# An antibody Fv against an anti-sigma factor antagonist

The binder covers a mostly helical surface of an anti-sigma factor antagonist from Kibdelosporangium phytohabitans, where hydrophobic side chains lie among polar and charged ones. All structures and binding outcomes here are computed from modelled interfaces, not measured.

Target: MKQLLRIAAGQVRAAWVLSVAGEIDLSTVDQLDKAVVAAVNEAAGGLVVLDLTEVTFLSSNGMASLLQGNELAATAGIDVRVVVAASGAVRRALEITGLMEFLAIYPTLSDALTL

Starting design: VH: QVQLQQSGPEVVKPGASVKMSCKASGYTFTDYAMHWVRQKPGQGLDWIGYIDPEDGSTDYDEKFKGKATLTSDTSTSTAYMELSSLRSEDTAVYYCARNMSKFGTRDSLYYWGQGTLVTVSS VL: DIVMTQSPDSLAVSLGERVTMNCKSSQSLLDEEFEMNALAWYQQKPGQSPKLLIYWLVIRYSGVPDRFSGSGSGTDFTLTISSVQAEDVAVYYCQQFGSGLTFGGGTKLEIK

Predicted starting complex, target first:
């Protein structure tokens, strides 16, 4: 079977980075949820970065998951930064749902890693 | 904090007009459409229409065309609704409510005013 | 115009019970550009303004308890409260925003 969602995790400077590629929808969102929980537990430096620049589709279930993950991290005292390209389908989805106002969005991984 | 403060209750006679206000604070007024919703006593919610304060454009549900007129004043961050030719069946609470997002005018409504009671009685 | 029909009109449950309520639209609410359903749920307690609970079918807004969830597709939608609490006594409205805005007639939730 082709894997619709791929998630890689690792430390980059002071941040625990999740690099996400593929489609975030109802069939894959549990995989994202688990990865975010794990990232919050691993983020000894208090920062998680969700790099969504390789995400090709983000459903409403995916956006609900992002908001929930952000709240989970905040409860644990962990900052979350989300990387989304300056244009494209994922950014438009975040714009129409109003999540741009509630998530810390950065156009590049480099920007998200800058203190 | 986003706050929508509506004008106080109105008691008017049939045939009169009333103009109510919704003063916005805590955000950039021109960035979001403002919607109006009617709730008759003991009944559900009826969407009236919206105004986009950036350019003054409006849209109305068909049953409110000719009844409601939506305007705004960007210098005071205030949206207005005027209801004309009032009848007893127009007695209701009228809410203003802001779009969730900056993009588009079709949206869910996150921030609500406290409502303005309009009573139409002889 | 999209007609929104809610059922039941009212229900009464015991504290801690799971509650479901339904909303049907006369047309599909699927937005083809975003592949998301343009549906929201609101809670209104007596004497208060409506409060948004869920939008785009499944997105629970910040501060809304996780016992509230939305589901469905196309024209058939469900709000679920997994374990009803006393503060959940209210009327619940669905709302479409795919073509204009239309509210359902509401479902009143009571504790028996």
């Amino acid at each position: 079977m082709k894997q619709l969602l791929r998630i890689a995790a690792g430390q980059v400077r002071a941040a625990w980075v999740l690099s996400v590629a593929g489609e975030i929808d109802l069939s894959t969102v549990d995989q994202l949820d688990k990865a975010v929980v794990a990232a919050v537990n691993e983020a000894a430096g208090g920062l998680v970065v969700l790099d969504l620049t390789e995400v090709t589709f983000l459903s409403s279930n995916g956006m609900a998951s992002l908001l929930q993950g952000n709240e989970l991290a905040a409860t644990a005292g962990i900052d979350v930064r989300v990387v989304v390209a300056a244009s494209g389908a994922v950014r438009r989805a975040l714009e129409i749902t109003g999540l741009m106002e509630f998530l810390a969005i950065y156009p590049t991984l480099s920007d998200a890693l800058t203190l | 904090q986003v706050q929508l403060q509506q004008s106080g209750p109105e008691v008017v006679k049939p045939g009169a007009s009333v103009k109510m206000s919704c003063k916005a604070s805590g955000y950039t007024f021109t960035d979001y459409a403002m919607h109006w919703v009617r709730q008759k006593p003991g009944q559900g919610l009826d969407w009236i229409g919206y105004i986009d304060p950036e350019d003054g454009s409006t849209d109305y549900d068909e049953k409110f065309k000719g009844k409601a007129t939506l305007t705004s004043d960007t210098s005071t961050s205030t949206a207005y609704m005027e209801l004309s030719s009032l009848r007893s069946e127009d007695t209701a609470v009228y809410y203003c409510a802001r779009n969730m997002s900056k993009f588009g005018t079709r949206d869910s409504l996150y921030y609500w005013g406290q409502g303005t009671l309009v009573t139409v009685s002889s | 115009d999209i007609v929104m029909t809610q059922s039941p009109d009212s229900l009464a449950v015991s504290l801690g019970e799971r509650v479901t309520m339904n909303c049907k639209s006369s047309q599909s609410l699927l937005d083809e550009e975003f592949e998301m359903n343009a549906l929201a749920w609101y809670q209104q307690k007596p004497g208060q303004s409506p409060k948004l609970l869920i939008y785009w079918l499944v997105i629970r807004y910040s501060g809304v308890p996780d016992r509230f969830s939305g589901s469905g597709s196309g024209t058939d939608f469900t709000l679920t409260i997994s374990s009803v609490q006393a503060e959940d006594v209210a009327v619940y409205y669905c709302q479409q925003f795919g073509s204009g805005l239309t509210f359902g007639g509401g479902t009143k939730l009571e504790i028996k």

Numbering is sequential along each chain. Binder residues are marked VH or VL, and unmarked residues belong to the target. Each trial mutates the incumbent, the best design so far.

## The light-chain loops and the target's helices

Problem 1. VH Phe103 in CDR-H3 rests against Glu95. VL Phe34 in CDR-L1 covers Arg92, Ala93 and Ile96, while VL Ser99 makes no steady contact. Would VH F103Y, VL F34Y and VL S99G improve predicted binding?

Solution. No, it is a lateral change, and the incumbent stays. VH Tyr103 meets Glu95 and Ile96, VL Tyr34 keeps only Ile96, and VL Gly99 remains uninvolved. Retaining both rings probably preserves enough packing.

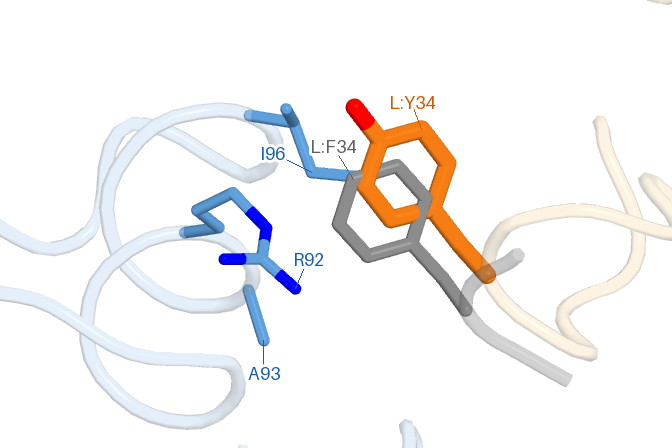
VL F34Y beside Arg92, Ala93 and Ile96, with the old side chain gray, the new one orange and target residues blue. Throughout, dashed lines are the polar contacts of just the one model drawn; the text follows the consensus of the predictions, so the two can differ.

Problem 2. VL Met36 in CDR-L1 lies against Ser60, Met63 and Thr97. Is the VL M36L variant predicted to bind more tightly than the incumbent?

Solution. No, less tightly, and its placement on the target is uncertain. Branched leucine may fit poorly where the longer, flexible methionine can adapt.

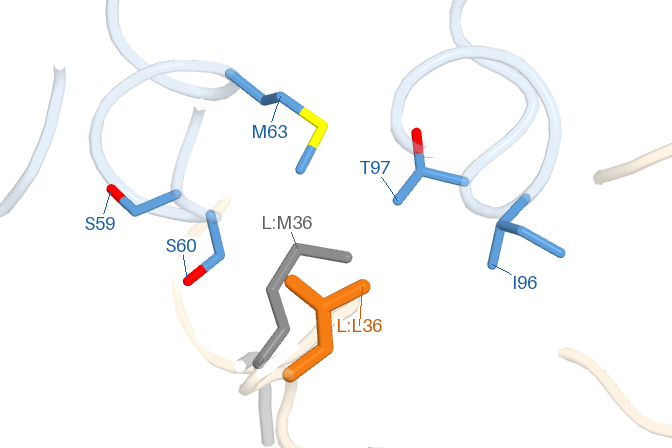
VL M36L near Ser60, Met63 and Thr97.

Problem 3. VL Arg60 in CDR-L2 only grazes Leu67 and Gln68. Would VL R60Y be expected to bind better or worse?

Solution. Worse than the incumbent. Tyrosine is equally peripheral, and although VH Met100 gains Phe102, VL Ser62 loses its hydrogen bond to Glu71. The ring may unsettle the loop.

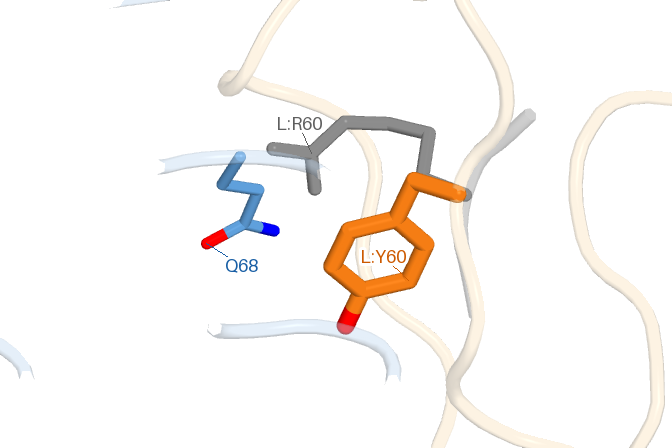
VL R60Y beside Gln68.

Problem 4. VL Tyr55, a framework residue, touches Thr97 and hydrogen-bonds to its backbone. In CDR-L2, VL Trp56 also meets Thr97, and VL Tyr61 meets Phe102. Do VL Y55S, W56Y and Y61W strengthen the modelled hold?

Solution. Yes, greatly, and this variant becomes the incumbent. VL Ser55 lets go of the target, VL Tyr56 keeps Thr97, and VL Trp61 spans Leu67, Leu99 and Phe102. VL Ile59 gains Leu99, and VH Tyr110 gains Phe102. The larger indole plausibly covers this hydrophobic patch better, perhaps helped by smaller neighbours, but no mutation can be credited alone.

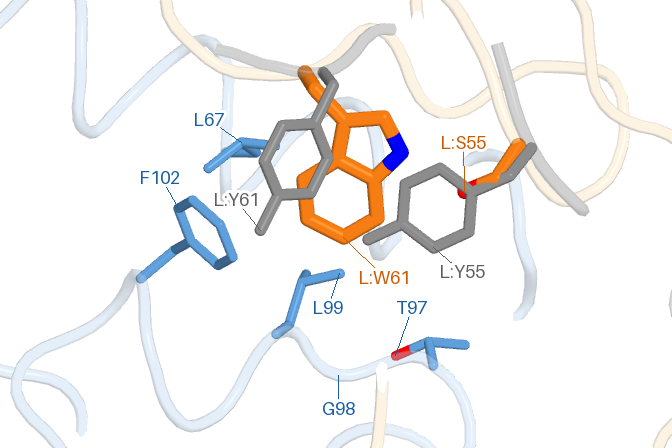
VL Y61W and Y55S near Leu67, Thr97, Leu99 and Phe102.

Problem 5. VH Arg98 in CDR-H3 forms a salt bridge with Glu101. VL Met36 touches Ser60 and Thr97, and VL Ile59 in CDR-L2 nestles among Ser60, Met63, Ala64, Thr97 and Leu99. Consider VH R98A, VL M36I and VL I59R. Do they raise, lower or preserve predicted binding?

Solution. They lower it sharply, leaving no reliable model of the complex. Placing a charge in largely nonpolar surroundings is a likely cost, though losing the bridge or the methionine could also contribute.

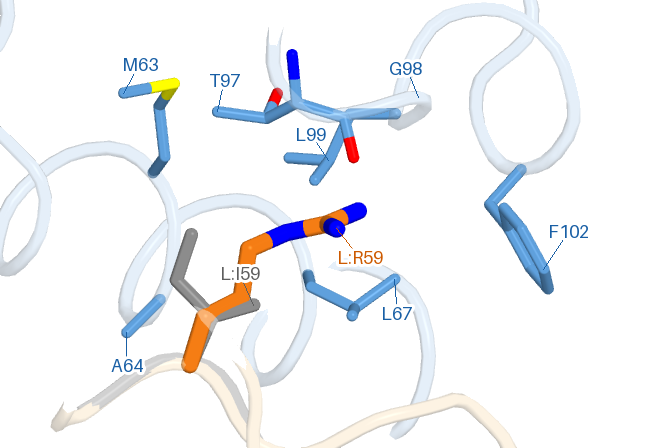
VL I59R, laid onto the earlier design's pose, near Met63, Ala64, Thr97 and Leu99.

Problem 6. In CDR-H3, VH Asp107 skims Ile96, and VH Tyr111 skims Glu101 and Phe102. VL Arg60 now hydrogen-bonds to Gln68. Would VH D107S, VH Y111G and VL R60I improve on the incumbent's predicted binding?

Solution. No, it is a sideways move, and the incumbent stays. Both VH positions disengage, and VL Ile60 just brushes Leu67 and Gln68. These contacts may be dispensable, or offset by gains such as a hydrogen bond from VH Tyr32 to Glu101.

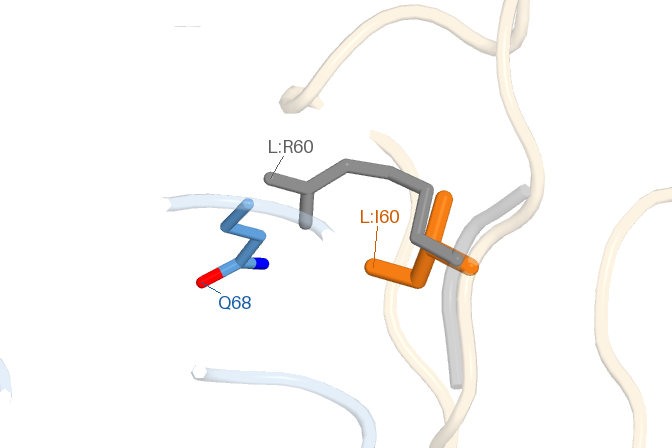
VL R60I beside Gln68.

## CDR-H3, CDR-L2 and the stretch from Glu95 to Phe102

Problem 7. VH Gly104 in CDR-H3 has no steady target contact. Does the VH G104I variant bind more tightly in the prediction?

Solution. Yes, more tightly, making it the incumbent. VH Ile104 settles against Ile96, VH Ser101 gains a hydrogen bond to the Glu95 backbone, and VH Lys102 takes over the Glu101 salt bridge from VH Arg98. Replacing glycine probably adds packing and may steady the loop.

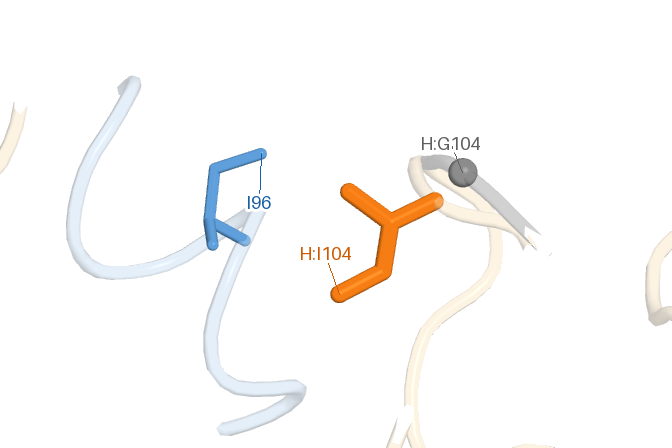
VH G104I beside Ile96.

Problem 8. VH Ser101 hydrogen-bonds to the backbone of Glu95 and Ile96. VH Tyr110 touches Phe102, and VL Tyr56 touches Thr97. Would VH S101V, VH Y110F and VL Y56H be expected to bind better or worse?

Solution. Far worse. VH Phe110 and VL His56 keep their partners, but VH Val101 merely leans on Ile96 and Thr97, and VH residues 102 to 104 lose their contacts. Valine has no hydroxyl to offer the backbone, a plausible cause that this combination cannot isolate.

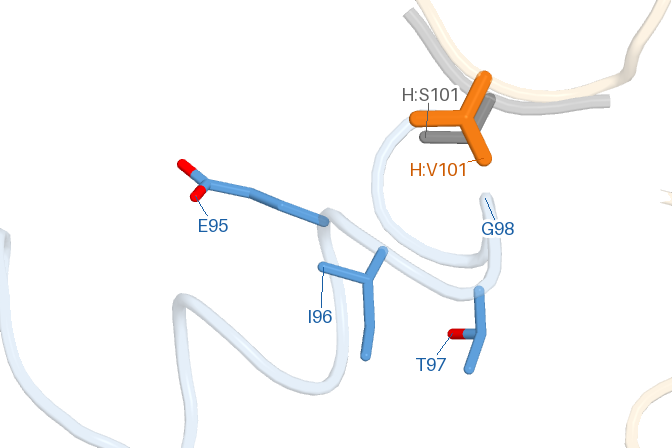
VH S101V near Glu95, Ile96 and Thr97.

Problem 9. VH Ser101 bonds to the target backbone, VL Ile59 contacts Ala64, Thr97 and Leu99, and VL Ser62 hydrogen-bonds to Glu71. Do VH S101T, VL I59T and VL S62V strengthen predicted binding?

Solution. No, it becomes much weaker, and the binder cannot be placed with confidence. Any of the three could be responsible: branching may crowd VH 101, VL 59 becomes smaller and more polar, and VL 62 loses its hydroxyl.

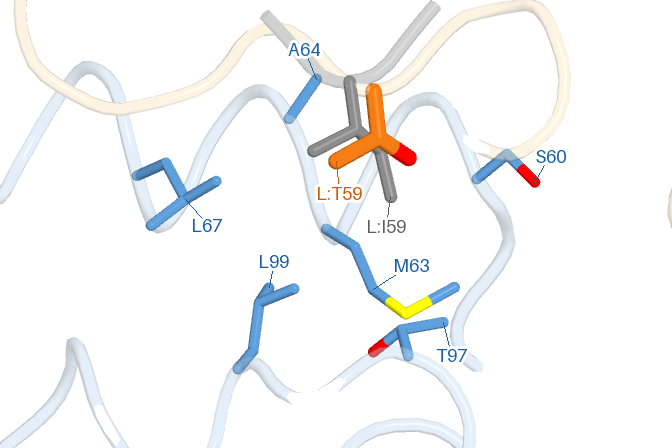
VL I59T near Ala64, Thr97 and Leu99.

Problem 10. VL Val58 in CDR-L2 sits against Ser60 and Asn61. Consider VL V58I. Does it raise, lower or preserve computed binding?

Solution. It lowers it. Isoleucine also reaches Ala64, but VL Ile59 loses Thr97 and VH Lys102 loses its salt bridge. Even a little extra bulk may shift the binder against this helix.

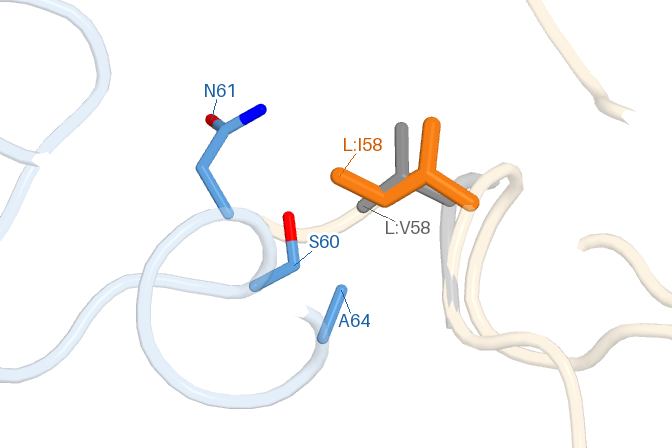
VL V58I beside Ser60, Asn61 and Ala64.

Problem 11. VH Lys102 pairs with Glu101. Would swapping the incumbent for VH K102L improve predicted binding?

Solution. No, it is a large setback. Leucine only brushes Glu95, and VH Ser101 loses its bond to that residue's backbone. Lysine probably suits these acidic surroundings better. However, VH Arg98 resumes the Glu101 bridge, so charge pairing alone does not explain the drop.

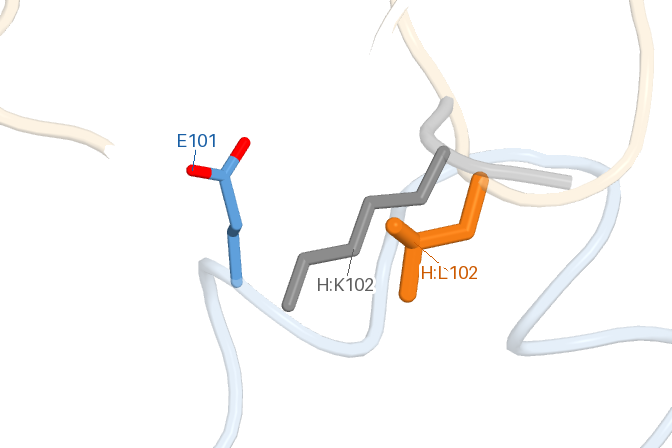
VH K102L beside Glu101.

## The interface edges at Glu95, Ile96 and Asn61

Problem 12. VH Tyr32 in CDR-H1 grazes Glu101, VH Phe103 rests against Glu95, and VL Val58 meets Ser60 and Asn61. Is the variant with VH Y32F, VH F103R and VL V58F predicted to bind more tightly?

Solution. No, much less tightly. Neither new VH residue holds a steady contact, so arginine finds no bridge to Glu95. VL Phe58 keeps the same partners. Crowding there would fit trial 10, but the lost VH packing may matter too.

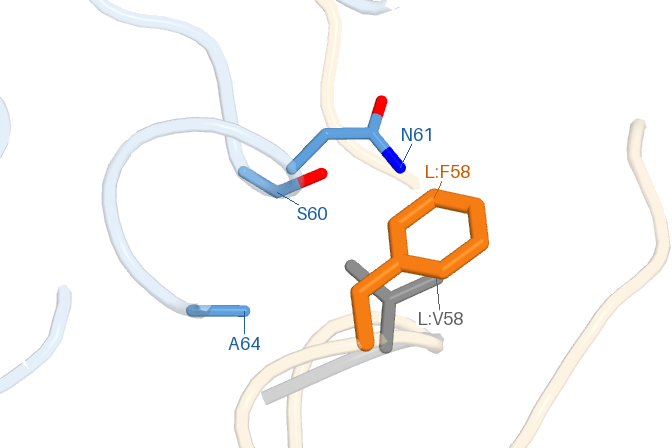
VL V58F beside Ser60, Asn61 and Ala64.

Problem 13. VH Phe103 lies against Glu95. Would VH F103Y alone be expected to bind better or worse?

Solution. Neither; about the same, so the incumbent stays. Tyrosine keeps the Glu95 contact, and its hydroxyl apparently adds little.

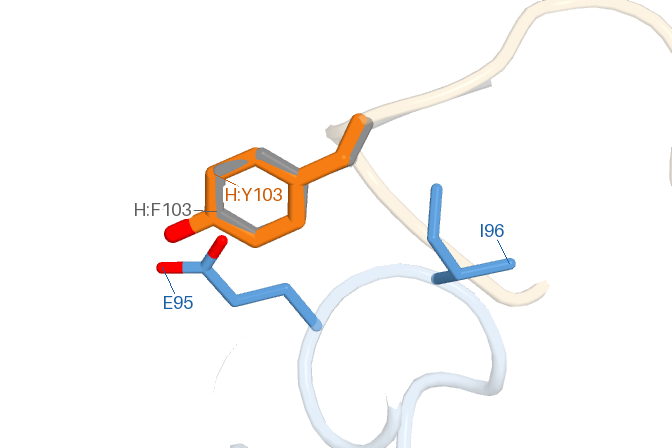
VH F103Y beside Glu95 and Ile96.

Problem 14. Does VH F103I, replacing that same ring against Glu95, strengthen the modelled hold?

Solution. No, it stays roughly where it was, and the incumbent remains. Isoleucine touches Glu95 and Ile96, suggesting that nonpolar bulk suffices without a ring. The VH Lys102 salt bridge disappears with no net penalty, so that bond may not be essential in itself.

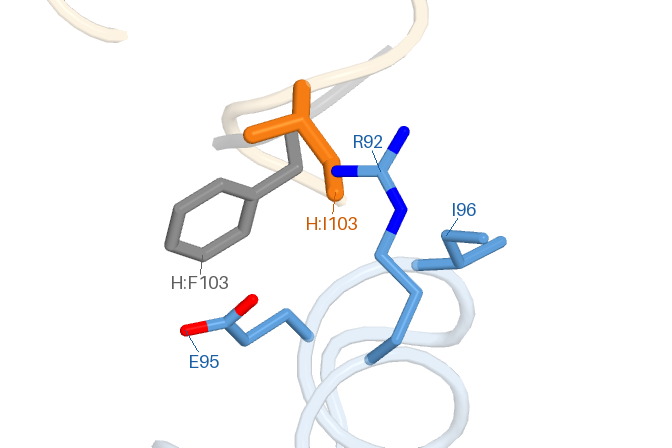
VH F103I near Arg92, Glu95 and Ile96.

Problem 15. VL Val58 meets Ser60 and Asn61, VL Ile59 meets Ala64, Thr97 and Leu99, and VL Arg60 skims Leu67 and Gln68. Consider VL V58I, I59H and R60K. Do they raise, lower or preserve predicted binding?

Solution. They lower it greatly, and no dependable binding geometry emerges. VL V58I is already unfavorable alone, and a polar histidine in the hydrophobic site may compound the loss.

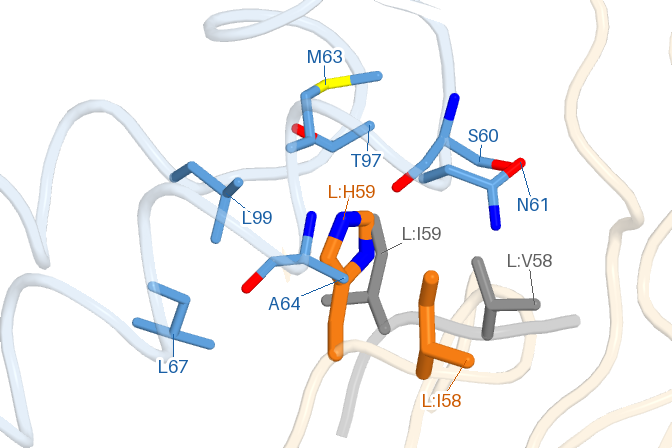
VL I59H and V58I near Ser60, Asn61, Ala64, Thr97 and Leu99.

Problem 16. VH Ile104 contacts Ile96, VL Phe34 covers Arg92 and Ile96, and VL Tyr56 touches Thr97. Would VH I104R, VL F34Y and VL Y56W improve predicted binding?

Solution. No, the change is lateral. VH Arg104 only grazes Ile96, VL Tyr34 keeps both partners, and VL Trp56 adds Ile96, as do VH Ser101 and VH Phe103. These neighbours may compensate for the lost isoleucine.

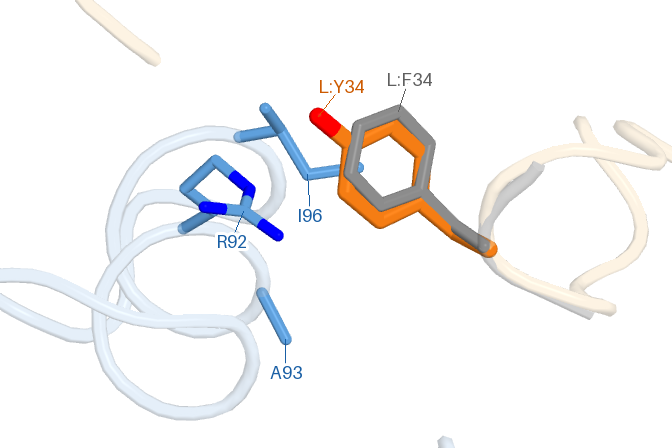
VL F34Y beside Arg92, Ala93 and Ile96.

## What this target wants

The best design comes from trial 7 and carries VL Y55S, W56Y and Y61W with VH G104I. Its modelled interface is confident, and it is predicted to bind far better than the start.

Final design: VH: QVQLQQSGPEVVKPGASVKMSCKASGYTFTDYAMHWVRQKPGQGLDWIGYIDPEDGSTDYDEKFKGKATLTSDTSTSTAYMELSSLRSEDTAVYYCARNMSKFITRDSLYYWGQGTLVTVSS VL: DIVMTQSPDSLAVSLGERVTMNCKSSQSLLDEEFEMNALAWYQQKPGQSPKLLISYLVIRWSGVPDRFSGSGSGTDFTLTISSVQAEDVAVYYCQQFGSGLTFGGGTKLEIK

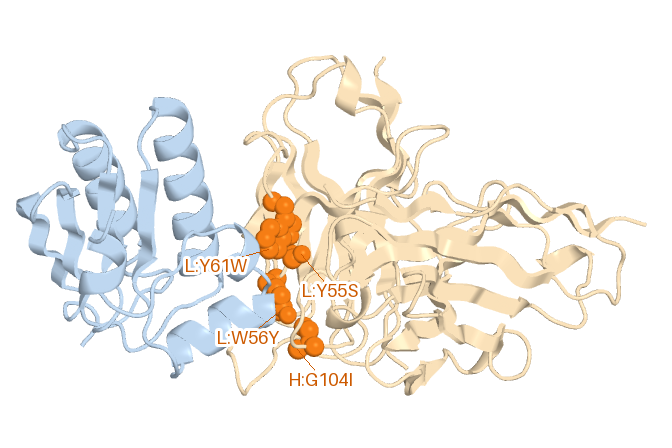
The whole final complex, with the target pale blue, the binder pale orange and side chains that differ from the start as orange spheres.

The predictions favor hydrophobic coverage of Ala64, Leu67, Leu99 and Phe102, supplied by VL Ile59 and VL Trp61 with support from VH Met100 and VH Tyr110. Around Thr97, they favor flexible VL Met36 and an aromatic at VL 56, alongside a small VL Ser55. VH Ile104 improves on glycine beside Ile96, although other side chains may serve.

The favored polar residues are VH Ser101 against the Glu95 and Ile96 backbone, VH Lys102 near Glu101, and VL Ser62 at Glu71. VH 103 accepts phenylalanine, tyrosine or isoleucine, and VL 34 appears to accept phenylalanine or tyrosine.

Single mutations argue against leucine at VL 36 or VH 102, tyrosine at VL 60, and enlarging VL Val58 even to isoleucine. With less certainty, because these changes come only in combinations, the predictions also disfavor polar or charged residues at VL 59 and branched residues at VH 101.